Designing a minibinder for the bS18 alanine N-acetyltransferase

A tryptophan on a β-strand is the landmark of this site on [ribosomal protein bS18]-alanine N-acetyltransferase from Pseudomonadota. The starting design, a 63-residue minibinder, rests a helix against its ring and pairs a strand with the target's backbone nearby.

The target sequence is: MSAQLQVTEPDQVRFEPLTGLWLDEIAVIEQSAYVHPWSATNFKDTLAAGYEAQILLAGDTVLGYFVAMKGVDEVHLLNITVAPAYQRQGWSRLMLDALALWARGQGVEWLWLEARVSNLRALQVYTRYGFNRVGLRKDYYPDGQGQREHAIVMSLKL

The starting binder is: MIRKIYHPNGSVEAEIFYDDKGKIEKAKLYDEKGKLIYELFKQPSESAILFYIFINRMKLIKL

Backbone model:
Amino acid sequence: MSAQLQVTEPDQVRFEPLTGLWLDEIAVIEQSAYVHPWSATNFKDTLAAGYEAQILLAGDTVLGYFVAMKGVDEVHLLNITVAPAYQRQGWSRLMLDALALWARGQGVEWLWLEARVSNLRALQVYTRYGFNRVGLRKDYYPDGQGQREHAIVMSLKL
Amino acid sequence: MIRKIYHPNGSVEAEIFYDDKGKIEKAKLYDEKGKLIYELFKQPSESAILFYIFINRMKLIKL
Repeated sequence: MSAQLQVTEPDQVRFEPLTGLWLDEIAVIEQSAYVHPWSATNFKDTLAAGYEAQILLAGDTVLGYFVAMKGVDEVHLLNITVAPAYQRQGWSRLMLDALALWARGQGVEWLWLEARVSNLRALQVYTRYGFNRVGLRKDYYPDGQGQREHAIVMSLKL
Repeated sequence: MIRKIYHPNGSVEAEIFYDDKGKIEKAKLYDEKGKLIYELFKQPSESAILFYIFINRMKLIKL
């Protein structure tokens, strides 16, 4: 049985800029959510680079966050995370909606992202949202023997 | 037609494949040892290809 928490007032959720104030808390969430979490340095680098980063809040509770980079004709979603206690409640779709709205405001027509082939839940979320497979990232063991897990590259026409 | 982009060491970093109408059809990206890292299908934009080249050169953890 998963230890899921409920948002008591869902109409009170909001997005705010993901700033350095949240780094310690999102680092904890990131470590609990992934086998291969982003490091604190990864988050600091994205903030210093000025990428679009937003945090989804209910009161003082972090529900999730995302980080995206605008290219010339597209936006690349680099990280999208729902805190484990709040997963499977539609928050990823809300964050994808916010990203899509922001991307349209930037004048781009495409979103791009990656998901590892074993992340079946993320692949289902993205496919249902309308993303299509458009590439493959190959990963190898350090000595070049065999393959690690691939990632599927996906894109969405906005 | 194939356009090639090279790593500083001279090995191929990217191959960009164009269709008969001159549009990008697909791209393949390689590490400095010649291993295929990315295949991008379905007419990736030049901007998207350059993004993946940038990520590969900076050795950022894939996001």

Nobody has measured binding here, and every structure and outcome is a computed prediction. Each candidate is made from, and compared with, the incumbent, meaning the best design so far. Edited residues always belong to the binder.

1. Lys62 only grazes the target's Trp38. In what direction, if any, does Lys62Glu move predicted binding? Downward. The new carboxylate sits near the target's Asp139, so repulsion is a likely cause, and binder Phe51 also loses touch with target Leu78.

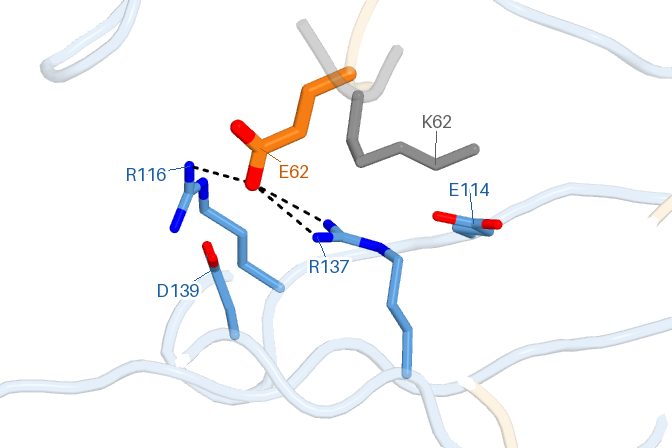
Lys62Glu is shown with the old side chain gray, the new one orange, and target residues Glu114, Arg116, Arg137 and Asp139 blue. Dashes in these pictures mark polar contacts in a single prediction; the description keeps to bonds found in a majority of the models.

2. Leu36 touches target Lys138 and Tyr140, while Tyr52 leans on target Trp112. May I ask whether Leu36Glu/Tyr52Val loosens the binder's hold? Yes, the modelled hold is reduced. The binder shifts, and although Glu36 forms a salt bridge with Lys138, Val52 has no lasting contact. Losing the ring may outweigh the new charge pair, but the edits are not separated.

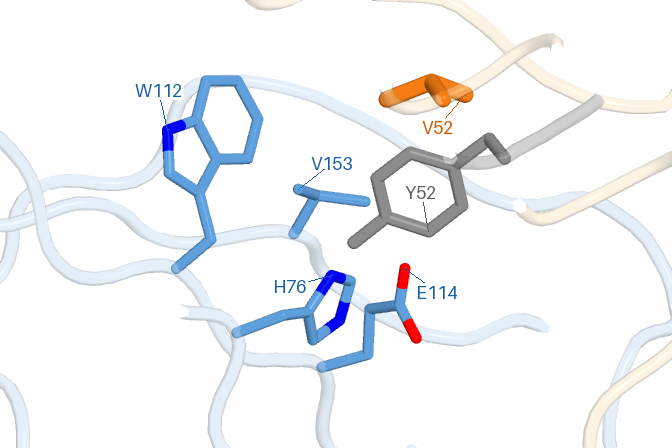
Tyr52Val appears with target His76, Trp112, Glu114 and Val153.

3. Phe41 lies over target Val134 and Gly135, with a backbone hydrogen bond to the valine, and Tyr52 meets target Trp112. Does Phe41Pro/Tyr52Phe show enhanced affinity over the incumbent? No, predicted affinity is greatly diminished, and the binder cannot be placed reliably. Proline lacks an amide hydrogen and could disrupt the backbone pairing, though the lost tyrosine hydroxyl may also matter.

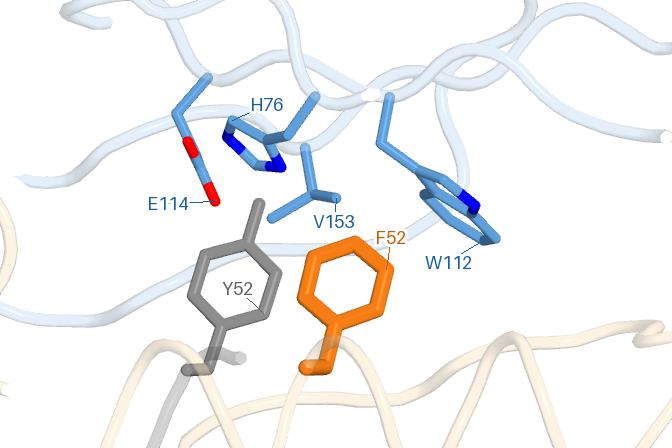
Tyr52Phe is drawn beside target His76, Trp112 and Glu114.

4. Phe41Met/Ala48Asn replaces the ring on target Val134 and Gly135 and the small helix residue against target Trp112. Does it bind more poorly, as my colleague thinks? Yes, far more poorly in the prediction, with no dependable arrangement. A flexible chain may be a poor substitute for the ring, or asparagine may crowd the tryptophan.

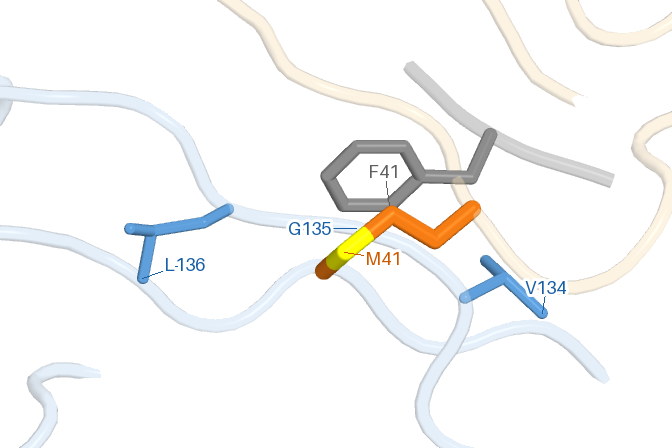
Phe41Met is shown with target Val134, Gly135 and Leu136.

5. Leu29, on the binder's third strand, has no regular partner on the target, and the terminal Leu63 rests on target Trp38. Would you rate Leu29Phe/Leu63His positive, negative or null for predicted affinity? Negative, most likely. The binder's placement becomes uncertain, so contacts cannot tell which edit is responsible.

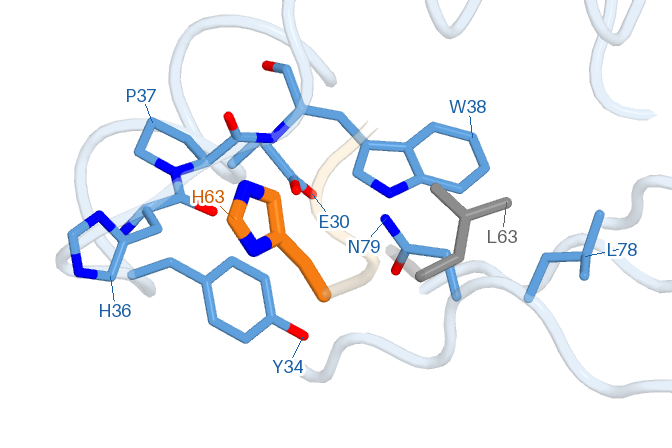
Leu63His, overlaid on the earlier design's pose, appears with target Glu30, Tyr34, Trp38 and Asn79.

6. Phe41Tyr adds a hydroxyl to the ring covering target Val134 and Gly135. True or false: it makes a weaker binder? False; computed binding barely shifts, and the incumbent stays. Tyrosine keeps the same packing and backbone hydrogen bond, suggesting that the ring does the work and the hydroxyl adds little.

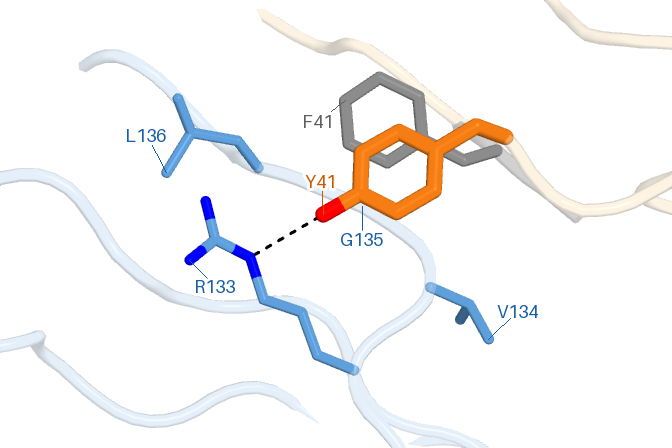
Phe41Tyr is drawn with target residues Arg133 through Leu136.

7. Phe51 reaches from the helix to target Met69, His76 and Leu78. Which way, if any, does Phe51Leu move expected binding? Downward. Leucine touches target Met69 and Glu74, and the binder shifts, gaining other helix contacts but losing the hydrogen bond from its Ser47 to target Val72. The smaller side chain probably covers this surface less well.

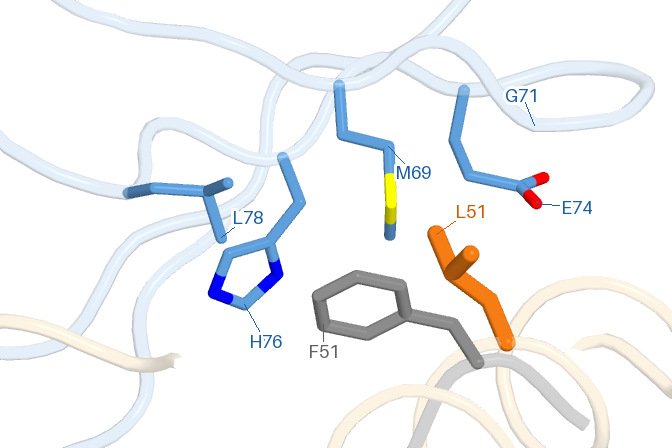
Phe51Leu appears among target Met69, Glu74, His76 and Leu78.

8. Tyr52 lies against target Trp112. If you don't mind my asking, does Tyr52Lys reduce the hold? Yes, the predicted hold is reduced. Lysine still touches Trp112 and gains a salt bridge with target Glu114, while binder Phe51 leaves target Leu78. The charge pair may not repay the cost of losing aromatic packing and drawing a charge out of water.

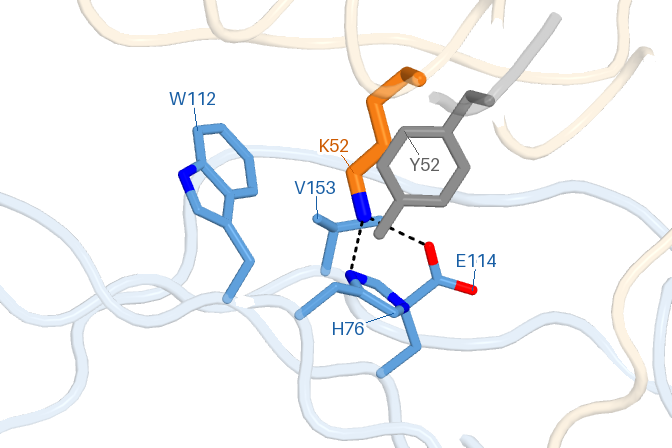
Tyr52Lys is shown with target His76, Trp112 and Glu114.

9. Tyr38, on the pairing strand, hydrogen-bonds to target Glu114 and nestles against it and target Arg137 and Val153. Does Tyr38Trp enhance affinity over the incumbent? No, computed affinity is sharply diminished, and no convincing complex emerges. The bulkier indole probably cannot reproduce the tyrosine's fit and hydrogen bond.

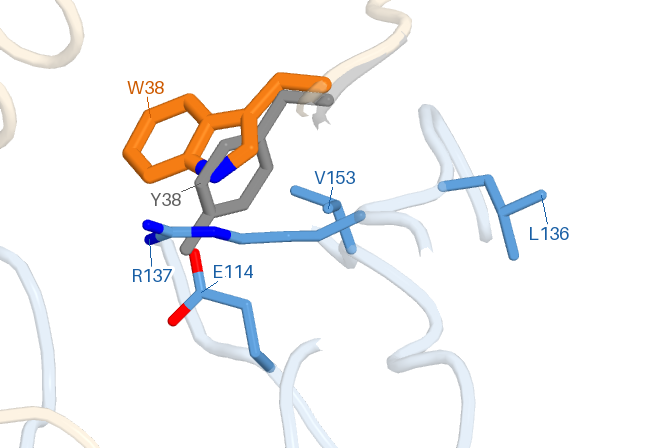
Tyr38Trp is drawn with target Glu114, Leu136, Arg137 and Val153.

10. Phe41Glu puts an acid in place of the ring on target Val134 and Gly135. My colleague expects poorer binding; do you agree? Yes, predicted binding is much poorer, and the binder finds no settled position. This lone edit suggests that a carboxylate cannot stand in for a flat, nonpolar face here.

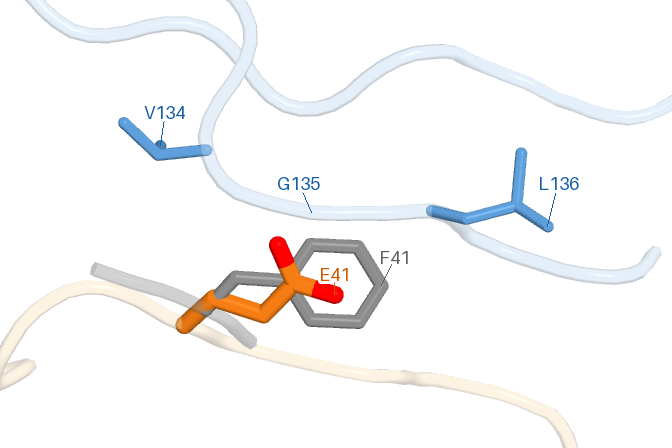
Phe41Glu appears beside target Val134, Gly135 and Leu136.

11. Glu39 and Phe41 pair through their backbones with target Leu136 and Val134, respectively. How does Glu39Lys/Phe41Asn rate for modelled affinity: positive, negative or null? Strongly negative, most likely, with no trustworthy placement. Loss of the ring at 41 fits the earlier results, though the charge reversal could contribute.

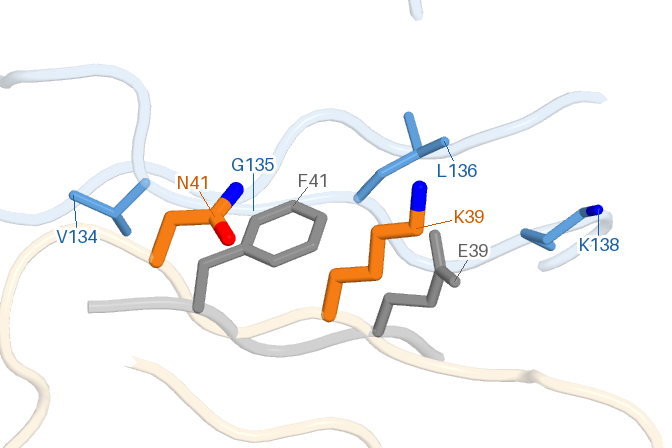
Glu39Lys/Phe41Asn is shown with target Val134, Gly135, Leu136 and Lys138.

12. Tyr38Phe keeps the ring that meets target Arg137 and Val153 but removes the hydroxyl bonded to target Glu114. True or false: binding weakens? True, it is predicted to become far weaker, and the complex is no longer well defined. Since only the hydroxyl differs, its hydrogen bond looks central to the interface.

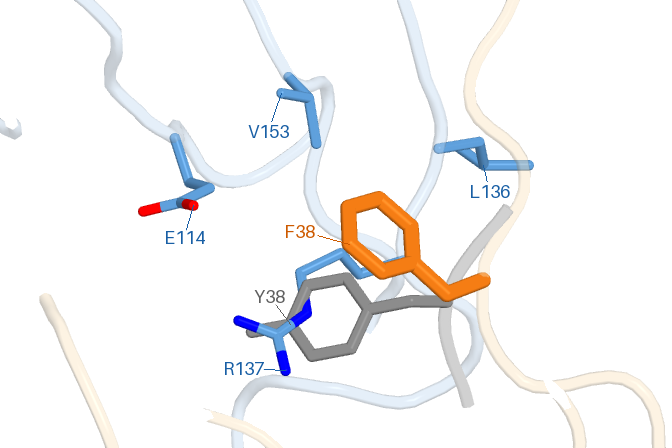
Tyr38Phe is drawn among target Glu114, Arg137 and Val153.

13. Leu63 touches just Trp38 on the target. In what direction, if any, does Leu63Arg move predicted binding? Upward, and this candidate becomes the incumbent. Arginine forms a salt bridge with target Glu30, lies against Tyr34, Trp38 and Asn79, and hydrogen-bonds to the backbones of His36 and Leu78. Its long stem and positive tip seem to suit an aromatic patch with an acid beside it.

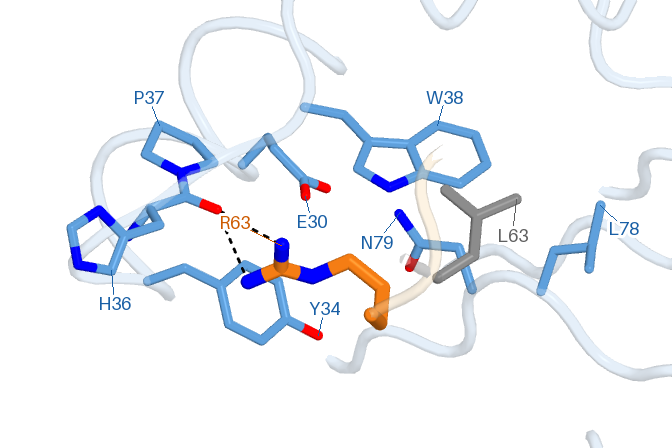
Leu63Arg appears with target Glu30, Tyr34, His36, Trp38, Leu78 and Asn79.

14. Phe41 now spans target Arg133 to Gly135, while Asn56 makes no consistent contact. Might I ask whether Phe41Trp/Asn56Leu weakens the hold? No, the modelled hold becomes firmer, and both edits carry forward. Trp41 keeps the backbone bond and extends onto target Leu136, and binder Ile37 gains contact with target Tyr140. The larger ring is a plausible cause, but Leu56, though still without a partner, could help by stabilizing the helix.

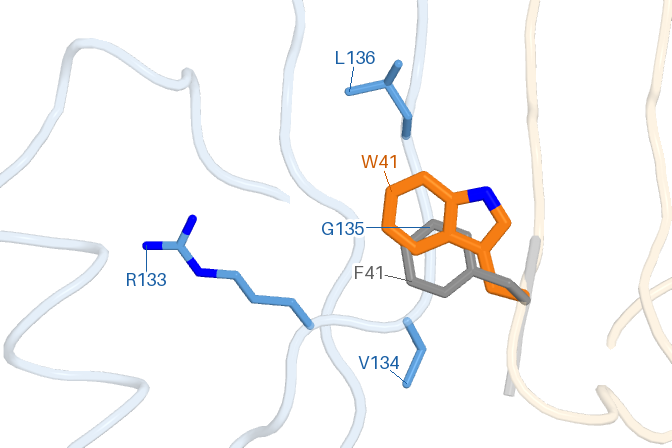
Phe41Trp is shown along target residues Arg133 through Leu136.

15. Leu36 rests on target Lys138, and Arg63 now engages target Glu30 and Tyr34, with its backbone bonded to Arg116 and Arg137. Does Leu36Glu/Arg63His show enhanced affinity? No, predicted affinity is comparable, so the incumbent stays. Glu36 forms a salt bridge with Lys138, while His63 hydrogen-bonds to Glu30 and touches target Tyr34, Trp38 and Asn79. Both edits may be neutral, or their effects may cancel.

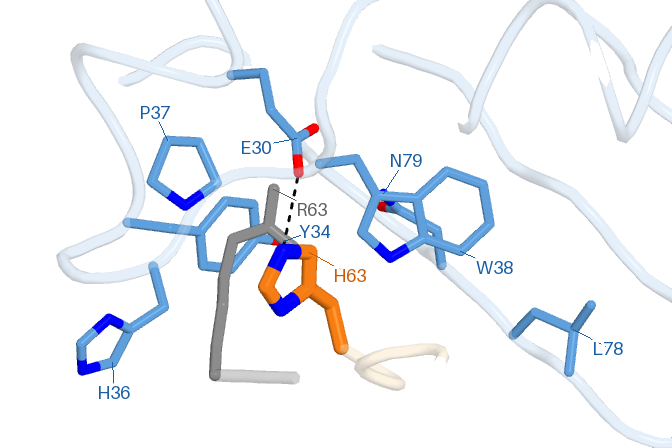
Arg63His, with the old binder overlaid on the new pose, appears beside target Glu30, Tyr34, Trp38 and Asn79.

16. Ile61, in the binder's tail, touches target Trp38 and Asn42. Is it true, as my colleague suspects, that Ile61Pro binds more poorly? No, it is predicted to bind more strongly, and it becomes the incumbent. Proline keeps both contacts and adds a backbone hydrogen bond to Trp38, while binder Met58 reaches target Met69. The rigid ring may hold the tail in a shape suited to binding.

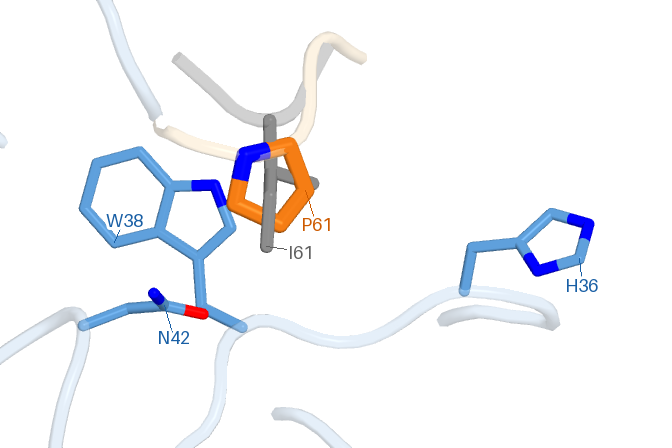
Ile61Pro is drawn with target His36, Trp38 and Asn42.

17. Pro61 sits against target Trp38 and Asn42, and Arg63 pairs with target Glu30. Is Pro61Tyr/Arg63Asp positive, negative or null for expected affinity? Very negative, most likely. The tail rearranges: Tyr61 moves to target Arg137, and binder Lys62 takes over Glu30. Asp63 pairs with target Arg116 but lies close to target Asp139. Repulsion and the loss of proline's rigidity could both contribute.

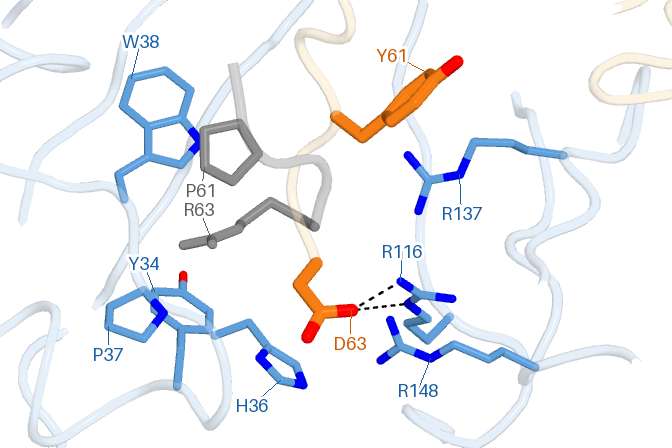
Pro61Tyr/Arg63Asp is shown with target His36, Trp38, Arg116 and Arg137.

18. Leu36 contacts target Lys138 and Tyr140, while Tyr52 now hydrogen-bonds to target His76 as well as touching Trp112. True or false: Leu36Arg/Tyr52Arg makes a weaker binder? True, a much weaker one in the prediction. Arg52 keeps both partners and forms a salt bridge with target Glu74, but binder Ser47 loses its bond to that acid. Arg36 brings a positive charge near Lys138, and contacts with Tyr140 fall away. Either disturbance could explain the decline.

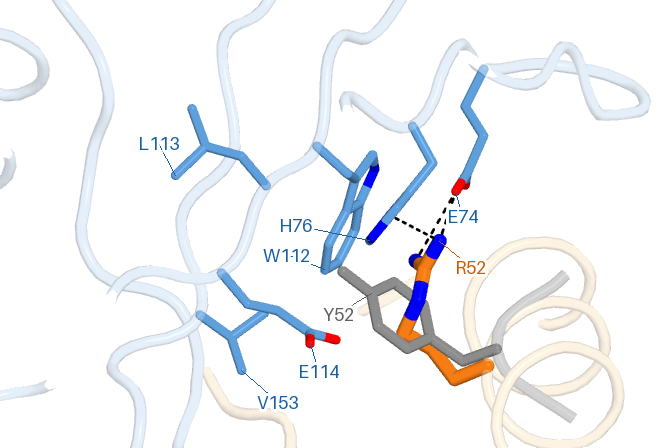
Tyr52Arg appears among target Glu74, His76, Trp112 and Glu114.

19. Tyr38 still bonds to target Glu114 and lies against target Arg137 and Val153. Where, if anywhere, does Tyr38Leu move computed binding? Steeply downward. Leucine retains only Arg137, and its binder neighbours let go of target Tyr140. Binder Tyr52 picks up a hydrogen bond to Glu114, apparently without making up for the one lost.

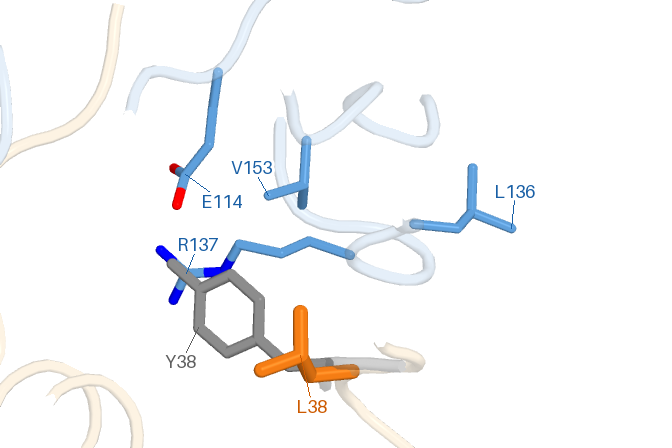
Tyr38Leu is drawn beside target Glu114, Leu136, Arg137 and Val153.

The best design overall is candidate 16, which carries Phe41Trp/Asn56Leu/Ile61Pro/Leu63Arg. It is predicted to bind far better than the start, with a confidently modelled interface.

Its sequence is: MIRKIYHPNGSVEAEIFYDDKGKIEKAKLYDEKGKLIYELWKQPSESAILFYIFILRMKLPKR

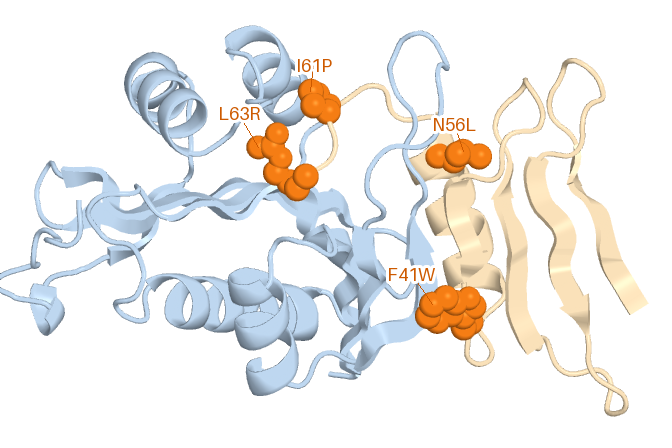
The final complex shows the target in pale blue and the binder in pale orange, with side chains that differ from the start as orange spheres.

What does this target want from a binder? The predictions favor backbone pairing from binder positions 37, 39 and 41 to target Lys138, Leu136 and Val134, supported by two aromatic side chains. Position 38 needs tyrosine, with its hydroxyl directed at target Glu114; phenylalanine, tryptophan and leucine all fare far worse. Position 41 accepts phenylalanine, tyrosine or tryptophan. Every candidate without an aromatic ring there does much worse, although only glutamate is tested alone.

On the binder's helix, the predictions favor Phe51 against target Met69 and His76, and Tyr52 against target His76 and Trp112, with the small Ala48 retained beside that tryptophan. In the tail they favor proline at 61, against target Trp38, and arginine at 63, reaching target Glu30. Histidine may serve at 63, but it appears only alongside other edits.

The predictions discourage an acid at binder position 62, near target Asp139. Less certainly, because the evidence comes from paired edits, they also discourage an acid at 63 and a positive charge at 36, beside target Lys138. Trading the ring at binder position 52 for a salt bridge is also best avoided, since both candidates that do so gain the charge pair and still lose predicted affinity.